# Designing a nanobody against a Chloroflexota glutaredoxin family protein

The target is a glutaredoxin family protein from a Chloroflexota bacterium.

Target sequence: MIRVRLMARPDCGLCDEALGALRRLSRRTSLDIERVDVTRDPDLLGRYLVRVPVLVVGGAELDAAGIDDAAIGRWLDEVAG

Starting nanobody, numbered sequentially along the chain: QVQLVETGGGLVQAGGSLRLSCVASGGPFRGLIVGWFRQAPGKERDFVAGIDIGSGSTYYQDSVKGRFTISRDNAKNTVYLQMNSLKPEDTAVYYCKAKGRRRANPGIIPEVWGRGTLVTVSS

The predicted pose of the binder on its target:
């Protein structure tokens, strides 16, 4: 089980794409996916607003805008391994 | 390759106003948040304000709400930061930040920073 947080905001097409990719990957890999709205927390807003979507597993981050399922999958293997 | 250039910084007395501009070149602001950040000497860069280029939604750090206004002119690929009621604590180098696009990697949208513009607010 890999716990993945998706740093996101409302009305973000790239964030929706990243979530879709995670959901497709979860059919083959055990993922616990949490979508986090960065606009609701002042600390997250400053850190992530311009960067979203960002995937976070433990201390590792991946800027996930416009990247495909395979790239996300490879990154998950690296950070979980 | 997108480039960002900030202008409008300078010296102003407390209570005064300045308008900063962030101009993008080398590509359009596409589906992006553009953010203003500032860095005082010896401090980390702090978020100031952001704007969604598409929707026009705006976001502000609490310390600047009511004093600063972020806005956009999409025809000019420009984002503005109107700074009113300036305080000495607002003294910093101001940077704009956005995601850019590399032609060789169309699925990758890296972050881009401007070079910064200095704002000095005197007592």
């Amino acid at each position: 089980m890999i716990r993945v947080r998706l740093m996101a905001r409302p009305d973000c097409g790239l964030c929706d794409e990243a979530l879709g990719a995670l959901r497709r990957l979860s059919r083959r890999t055990s993922l616990d996916i949490e979508r986090v709205d960065v606009t609701r927390d002042p600390d997250l807003l400053g850190r992530y607003l311009v960067r979203v979507p960002v995937l976070v597993v433990g201390g590792a981050e991946l800027d996930a805008a416009g990247i495909d399922d395979a790239a996300i999958g490879r990154w998950l293997d690296e950070v979980a391994g | 390759q997108v480039q960002l250039v900030e202008t409008g910084g300078g010296l102003v007395q407390a209570g005064g106003s300045l308008r900063l501009s962030c101009v993008a070149s080398g590509g359009p602001f596409r589906g992006l948040i553009v953010g203003w950040f500032r860095q005082a000497p010896g401090k980390e860069r702090d978020f100031v304000a952001g704007i969604d280029i598409g929707s026009g939604s705006t976001y502000y750090q609490d310390s600047v709400k009511g004093r600063f206004t972020i806005s956009r002119d999409n025809a000019k690929n420009t984002v503005y930061l109107q700074m009113n009621s300036l305080k000495p604590e607002d003294t910093a180098v101001y940077y704009c930040k956005a995601k850019g696009r590399r032609r060789a990697n169309p699925g990758i949208i890296p972050e881009v920073w401007g070079r910064g513009t200095l704002v000095t607010v005197s007592s």

Every structure and binding outcome here is a computed prediction, and nothing has been measured.

## The CDR1 and CDR2 side of the interface

What does S55->T, in the binder's CDR2, do to the starting design?

Prediction: The mutant is superior by the score and becomes the current lead. S55 has no stable partner, whereas T55 grazes target D11, and binder I108 gains a contact with target I67. Threonine keeps the hydroxyl and adds a methyl group, which may help settle the loop, though so light a contact explains little.

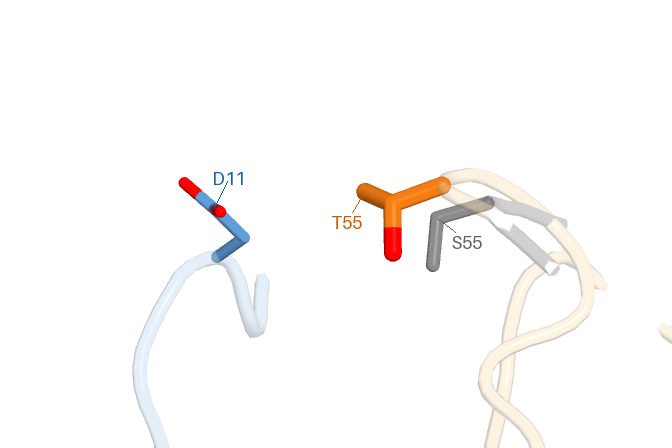
S55->T beside target D11, with the old side chain gray, the new one orange and the target blue. Each close-up shows one of several predicted models, with close polar atoms joined by dashes; the text counts only contacts that most of the models share.

How does G35->N, at the end of the binder's CDR1, fare?

Prediction: It is far inferior by the score, so G35 stays. The glycine just reaches target V50, and with asparagine the binder has no reliable placement. There may be no room for a side chain so close to the valine.

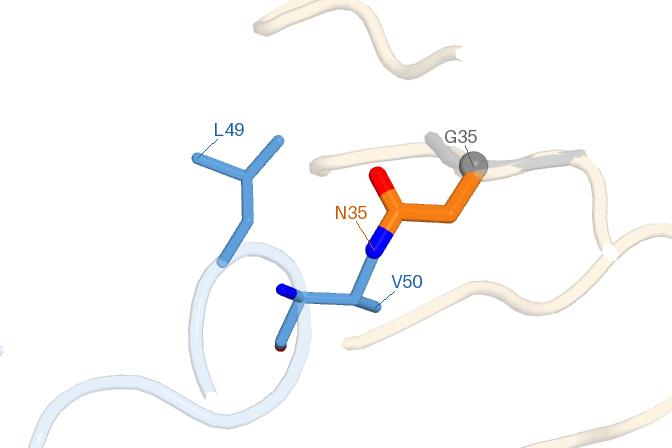
G35->N laid onto the earlier design's pose, with target L49 and V50.

What follows from Y59->P in the binder's CDR2?

Prediction: By the score, this mutant is far inferior, and it is dropped. Y59 lies against target T39, L45 and L49, while the proline mutant yields no trustworthy complex. Proline removes a broad aromatic surface and a backbone hydrogen bond donor, so both packing and local structure may suffer.

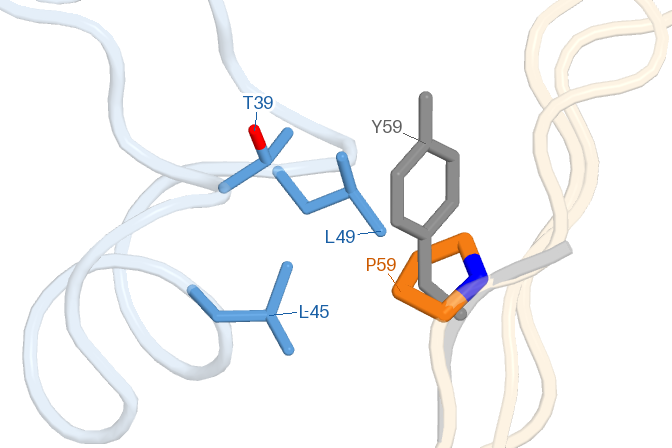
Y59->P overlaid on the earlier pose, with target T39, L45 and L49.

## CDR3 and the surface around target V50

How do the binder changes D52->Q in CDR2 and K99->I and P106->R in CDR3 work together?

Prediction: The combination is far inferior by the score, and none of it is kept. In the current lead, D52 forms a salt bridge with target R9, and P106 rests on target D68. K99 meets target L14 and A65 and hydrogen bonds to the backbone of target R51. The mutant cannot be placed with confidence. Losing two polar anchors is a plausible cause, but no single change can be blamed.

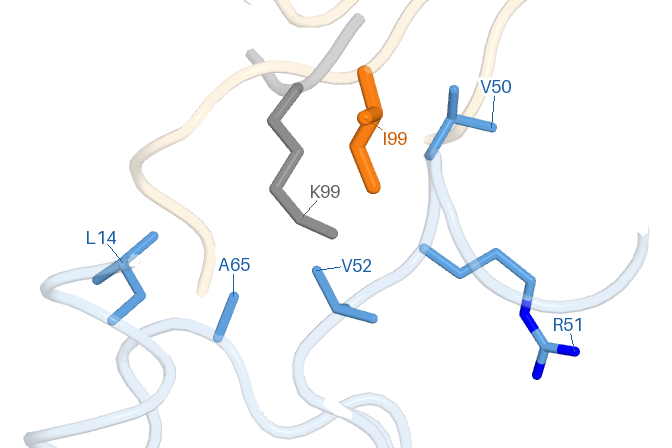
K99->I among target L14, V50, R51, V52 and A65.

What is the effect of K97->H, at the base of the binder's CDR3?

Prediction: Histidine is far inferior by the score, and lysine remains. K97 leans on target V50, but the mutant's position on the target is uncertain. A short, rigid ring probably cannot follow the path of lysine's long, flexible chain.

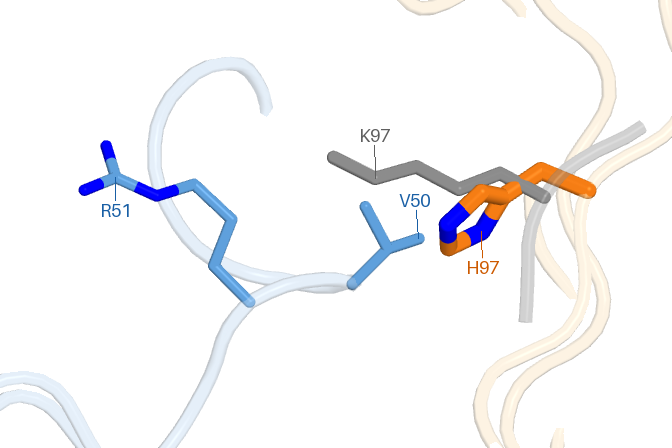
K97->H near target V50 and R51.

What if the binder takes G35->S in CDR1 with P106->F and G107->R in CDR3?

Prediction: The result is far inferior by the score and is discarded. In the current lead, G35 brushes target V50, P106 meets target D68, and G107 skims target A65, G66 and I67. All three changes add bulk near the target, and no dependable pose emerges. Crowding is a reasonable guess, though the effects cannot be separated.

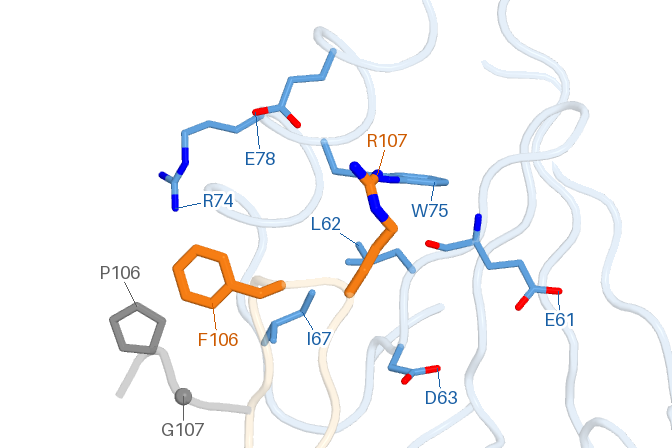
P106->F and G107->R laid onto the earlier pose, with target E61, L62, D63, I67, R74, W75 and E78.

How does G107->T in the binder's CDR3 do by itself?

Prediction: This mutant is superior by the score and takes over as the current lead. T107 gives up glycine's faint contacts with target A65, G66 and I67 and finds no lasting partner. Elsewhere, binder K99 gains contact with target V50 and a salt bridge to target D63, and binder R101 reaches target L14. Binder R102 loses its hydrogen bond to the target G66 backbone, and binder I108 leaves target I67. The benefit seems indirect, perhaps because a less flexible residue reshapes the loop.

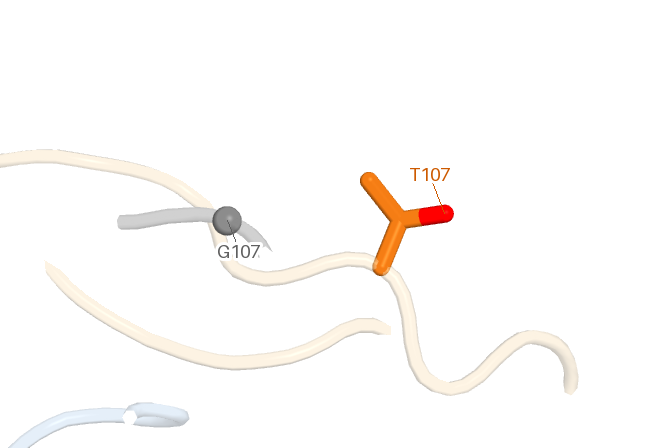
G107->T with the old binder laid onto the new pose and no target residue near enough to draw.

## CDR1 and the flanks of CDR3

What comes of the binder changes F29->Y and R30->S in CDR1 plus P110->V in CDR3?

Prediction: Together they are far superior by the score, and all three join the current lead. None of these positions holds a steady contact with the target before or after. However, binder G31 gains a backbone hydrogen bond to target R9, binder K97 bonds to the target V50 backbone, and binder I109 meets target G66. The changes may let neighbouring residues sit better, but which one matters is unknown.

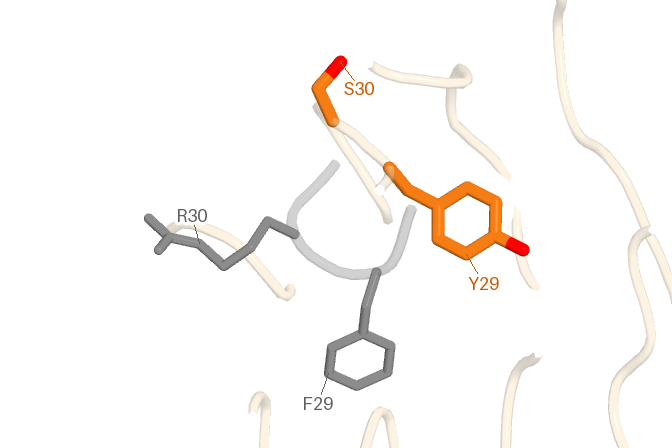
F29->Y and R30->S with the old binder overlaid on the new pose and no target residue in drawing range.

Where does I33->E in the binder's CDR1 leave the design?

Prediction: It leaves the design far inferior by the score, so I33 is retained. Isoleucine sits against target R9, L49 and V50. Glutamate keeps the R9 contact and adds a salt bridge to it, but loses both hydrophobic partners. The new charge pair apparently does not make up for uncovering that nonpolar patch.

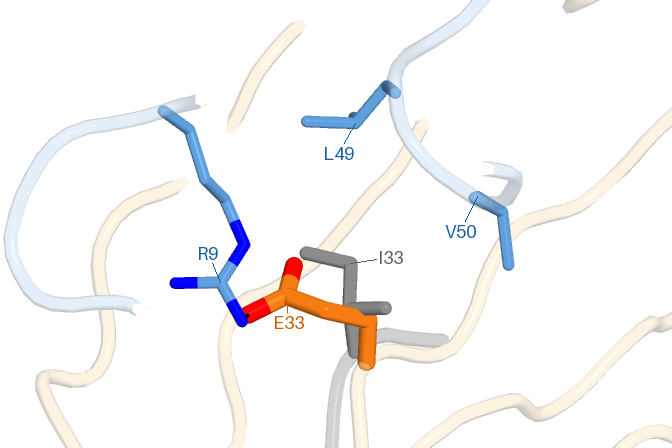
I33->E with target R9, L49 and V50.

What happens with E111->L, late in the binder's CDR3?

Prediction: The two designs are about level by the score, and the current lead keeps E111. Glutamate sits near the like charge of target D63, while leucine lightly touches target V50 and D63. Binder K97 loses its bond to the target V50 backbone, and binder R101 parts from target L14. These losses may cancel any relief from repulsion.

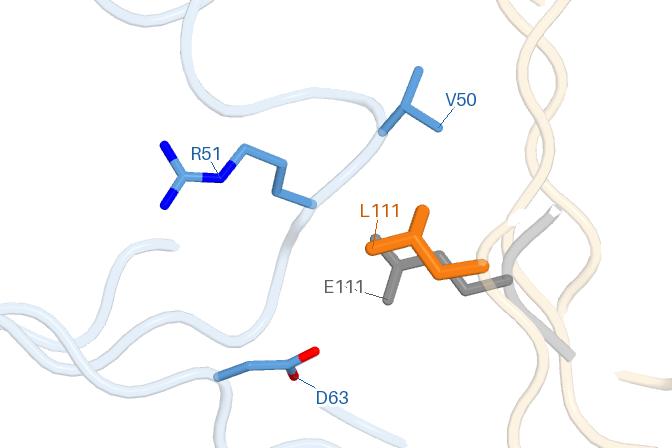
E111->L with target V50, R51 and D63.

How does the binder respond to L32->E and G35->D in CDR1 with K97->M in CDR3?

Prediction: Far inferior by the score, this mutant is set aside. In the current lead, L32 has no regular partner, G35 lies just within reach of target V50, and K97 both touches that valine and bonds to its backbone. The mutant has no convincing pose. Methionine's side chain cannot donate that bond, and aspartate may force a charge into a tight space, but neither explanation is isolated.

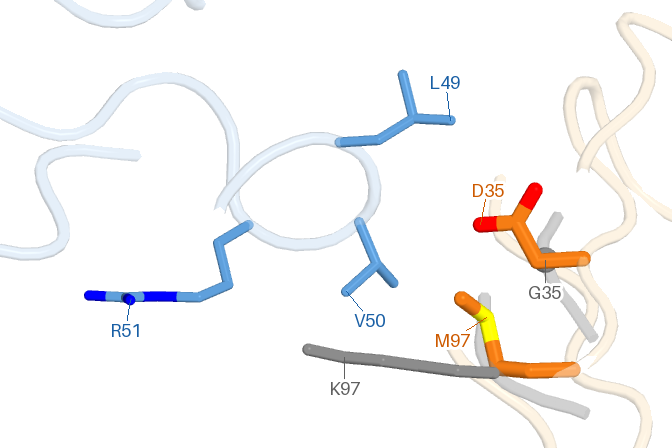
K97->M and G35->D with target L49, V50 and R51.

What does E111->Y in the binder's CDR3 bring?

Prediction: Tyrosine proves far inferior by the score and is not adopted. It removes the like charge near target D63, lies against target R51 and D63, and hydrogen bonds to the R51 backbone. Binder K99 also gains a bond to the target V52 backbone. Yet K99 loses contact with target V50, binder K97 loses its bond there, and binder T55 leaves target D11. Since leucine is tolerated, the larger ring may be shifting the binder.

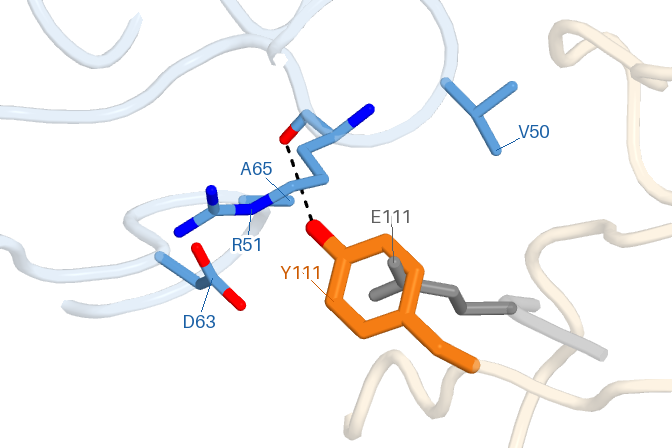
E111->Y with target V50, R51, D63 and A65.

How does G31->P in the binder's CDR1 compare?

Prediction: It is roughly tied by the score, and G31 stays. Proline loses the backbone hydrogen bond to target R9. Binder K97 loses its bond to target V50, and binder K99 its links to target V50 and D63. In exchange, binder L32 meets target L14 and K99 bonds to the target V52 backbone, which may offset the losses.

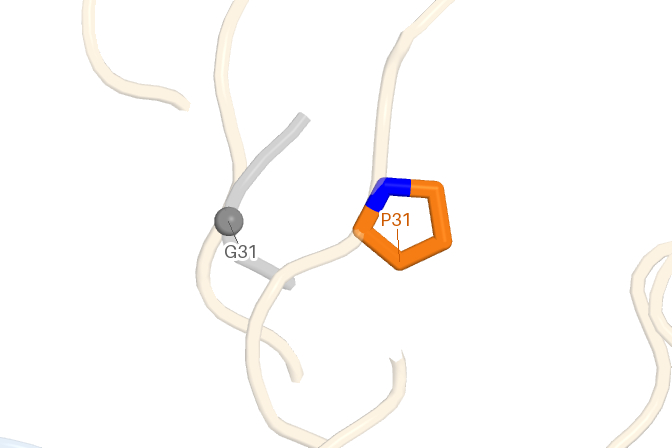
G31->P with the old binder laid onto the new pose and no target residue close enough to show.

## The charged residues around the hydrophobic patch

What results from R101->S in the binder's CDR3?

Prediction: The score is essentially unchanged, and the current lead stands. R101 touches target L14 and forms a salt bridge with target E17, and serine does neither. These contacts seem dispensable, perhaps because water competes well for an exposed charge pair.

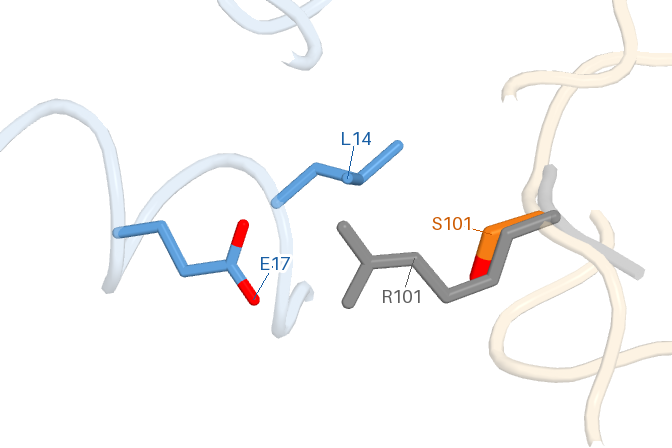
R101->S with target L14 and E17.

What about the binder changes G31->L in CDR1, T58->A in CDR2 and E111->Y in CDR3?

Prediction: This set is inferior by the score and is not carried forward. L31 lacks glycine's backbone bond to target R9, and position 58 has no steady partner either way. Y111 removes the like charge near target D63 but only skims target V50, R51 and A65. Binder K99 trades its bond to the target R51 backbone for bonds to those of V50 and V52. As with E111->Y alone, binder T55 leaves target D11 and binder K97 loses its bond to target V50, so tyrosine may contribute.

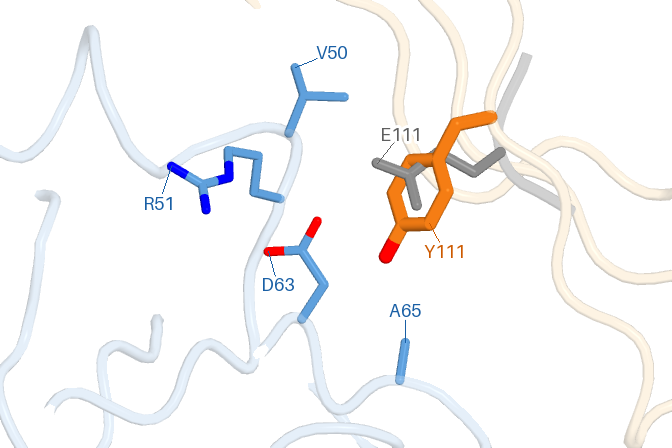
E111->Y in the triple mutant, with target V50, R51, D63 and A65.

How does D52->N in the binder's CDR2 turn out?

Prediction: Asparagine is comparable by the score, and D52 remains. The salt bridge to target R9 gives way to slight contacts with target R9, P10 and D11. Asparagine has nearly aspartate's shape without its charge, which suggests that the charge is not essential here.

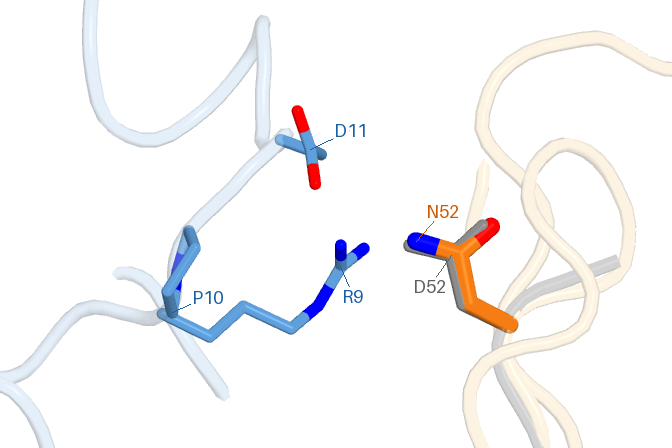
D52->N with target R9, P10 and D11.

What do I33->F in CDR1 and K99->R and I109->Q in CDR3 do to the binder?

Prediction: They make it far inferior by the score, and the current lead holds. F33 keeps isoleucine's partners, target R9, L49 and V50. R99 still touches target R51 and bonds to its backbone, but loses target V50 and the D63 salt bridge. Q109 keeps target A65 while losing L14 and G66. The hydrogen bonds from binder G31 and K97 also go, as does binder T55's contact with target D11. The fit appears to loosen broadly, with no one change shown to be responsible.

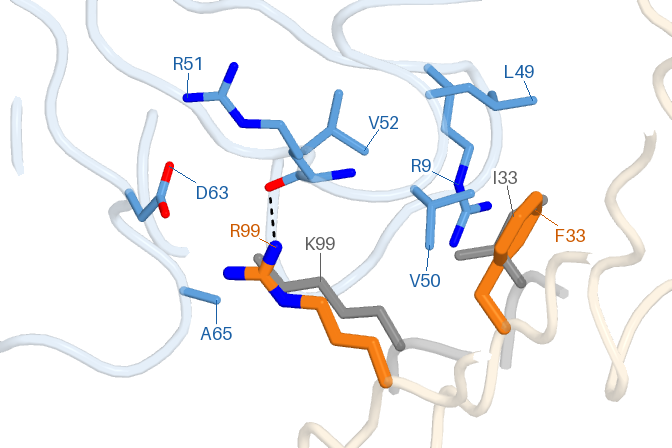
K99->R and I33->F with target R9, L49, V50, R51, V52, D63 and A65.

How does a binder with L32->W and I33->Q in CDR1 and T55->R in CDR2 rank?

Prediction: By the score it is inferior, and the changes are left out. W32 brushes target R9, where L32 has no steady contact. Q33 keeps isoleucine's contacts with target R9, L49 and V50 and adds a hydrogen bond to R9. R55 stays against target D11 and adds a salt bridge. The contacts do not explain the decline, although burying a polar amide beside nonpolar residues could carry a cost.

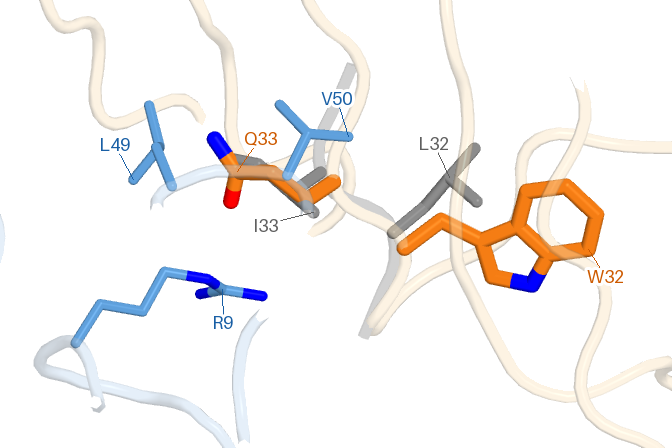
I33->Q and L32->W with target R9, L49 and V50.

## The whole interface

The best design carries F29->Y, R30->S, S55->T, G107->T and P110->V. It is far superior to the start by the score, and its interface is predicted with confidence.

Final sequence: QVQLVETGGGLVQAGGSLRLSCVASGGPYSGLIVGWFRQAPGKERDFVAGIDIGTGSTYYQDSVKGRFTISRDNAKNTVYLQMNSLKPEDTAVYYCKAKGRRRANPTIIVEVWGRGTLVTVSS

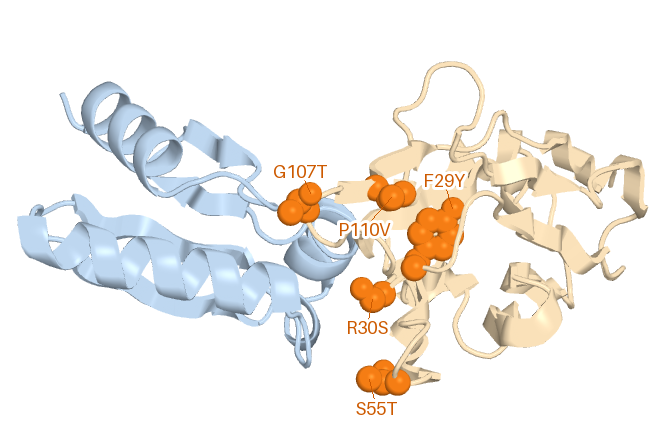
The final complex, with the target pale blue, the binder pale orange and side chains that differ from the start as orange spheres.

The predictions favor nonpolar cover for target L45, L49 and V50, supplied by binder I33 and Y59 and the framework residues F37 and F47. They favor glycine at binder position 35 and long, flexible lysines at 97 and 99, which reach the backbone of target V50 and R51, with K99 also pairing with target D63. Binder I109 adds hydrophobic contact with target L14, A65 and G66, and T55 suits the spot beside target D11. Loop positions that make no steady contact matter too, probably by arranging those that do.

The salt bridges from binder D52 and R101 each appear optional, and position 111 accepts glutamate or leucine. The predictions argue against added bulk at binder position 35, a negative charge at 33, proline at 59, histidine at 97 and tyrosine at 111. Extra polar contacts are not expected to improve binding when they come at the expense of the fit around target V50.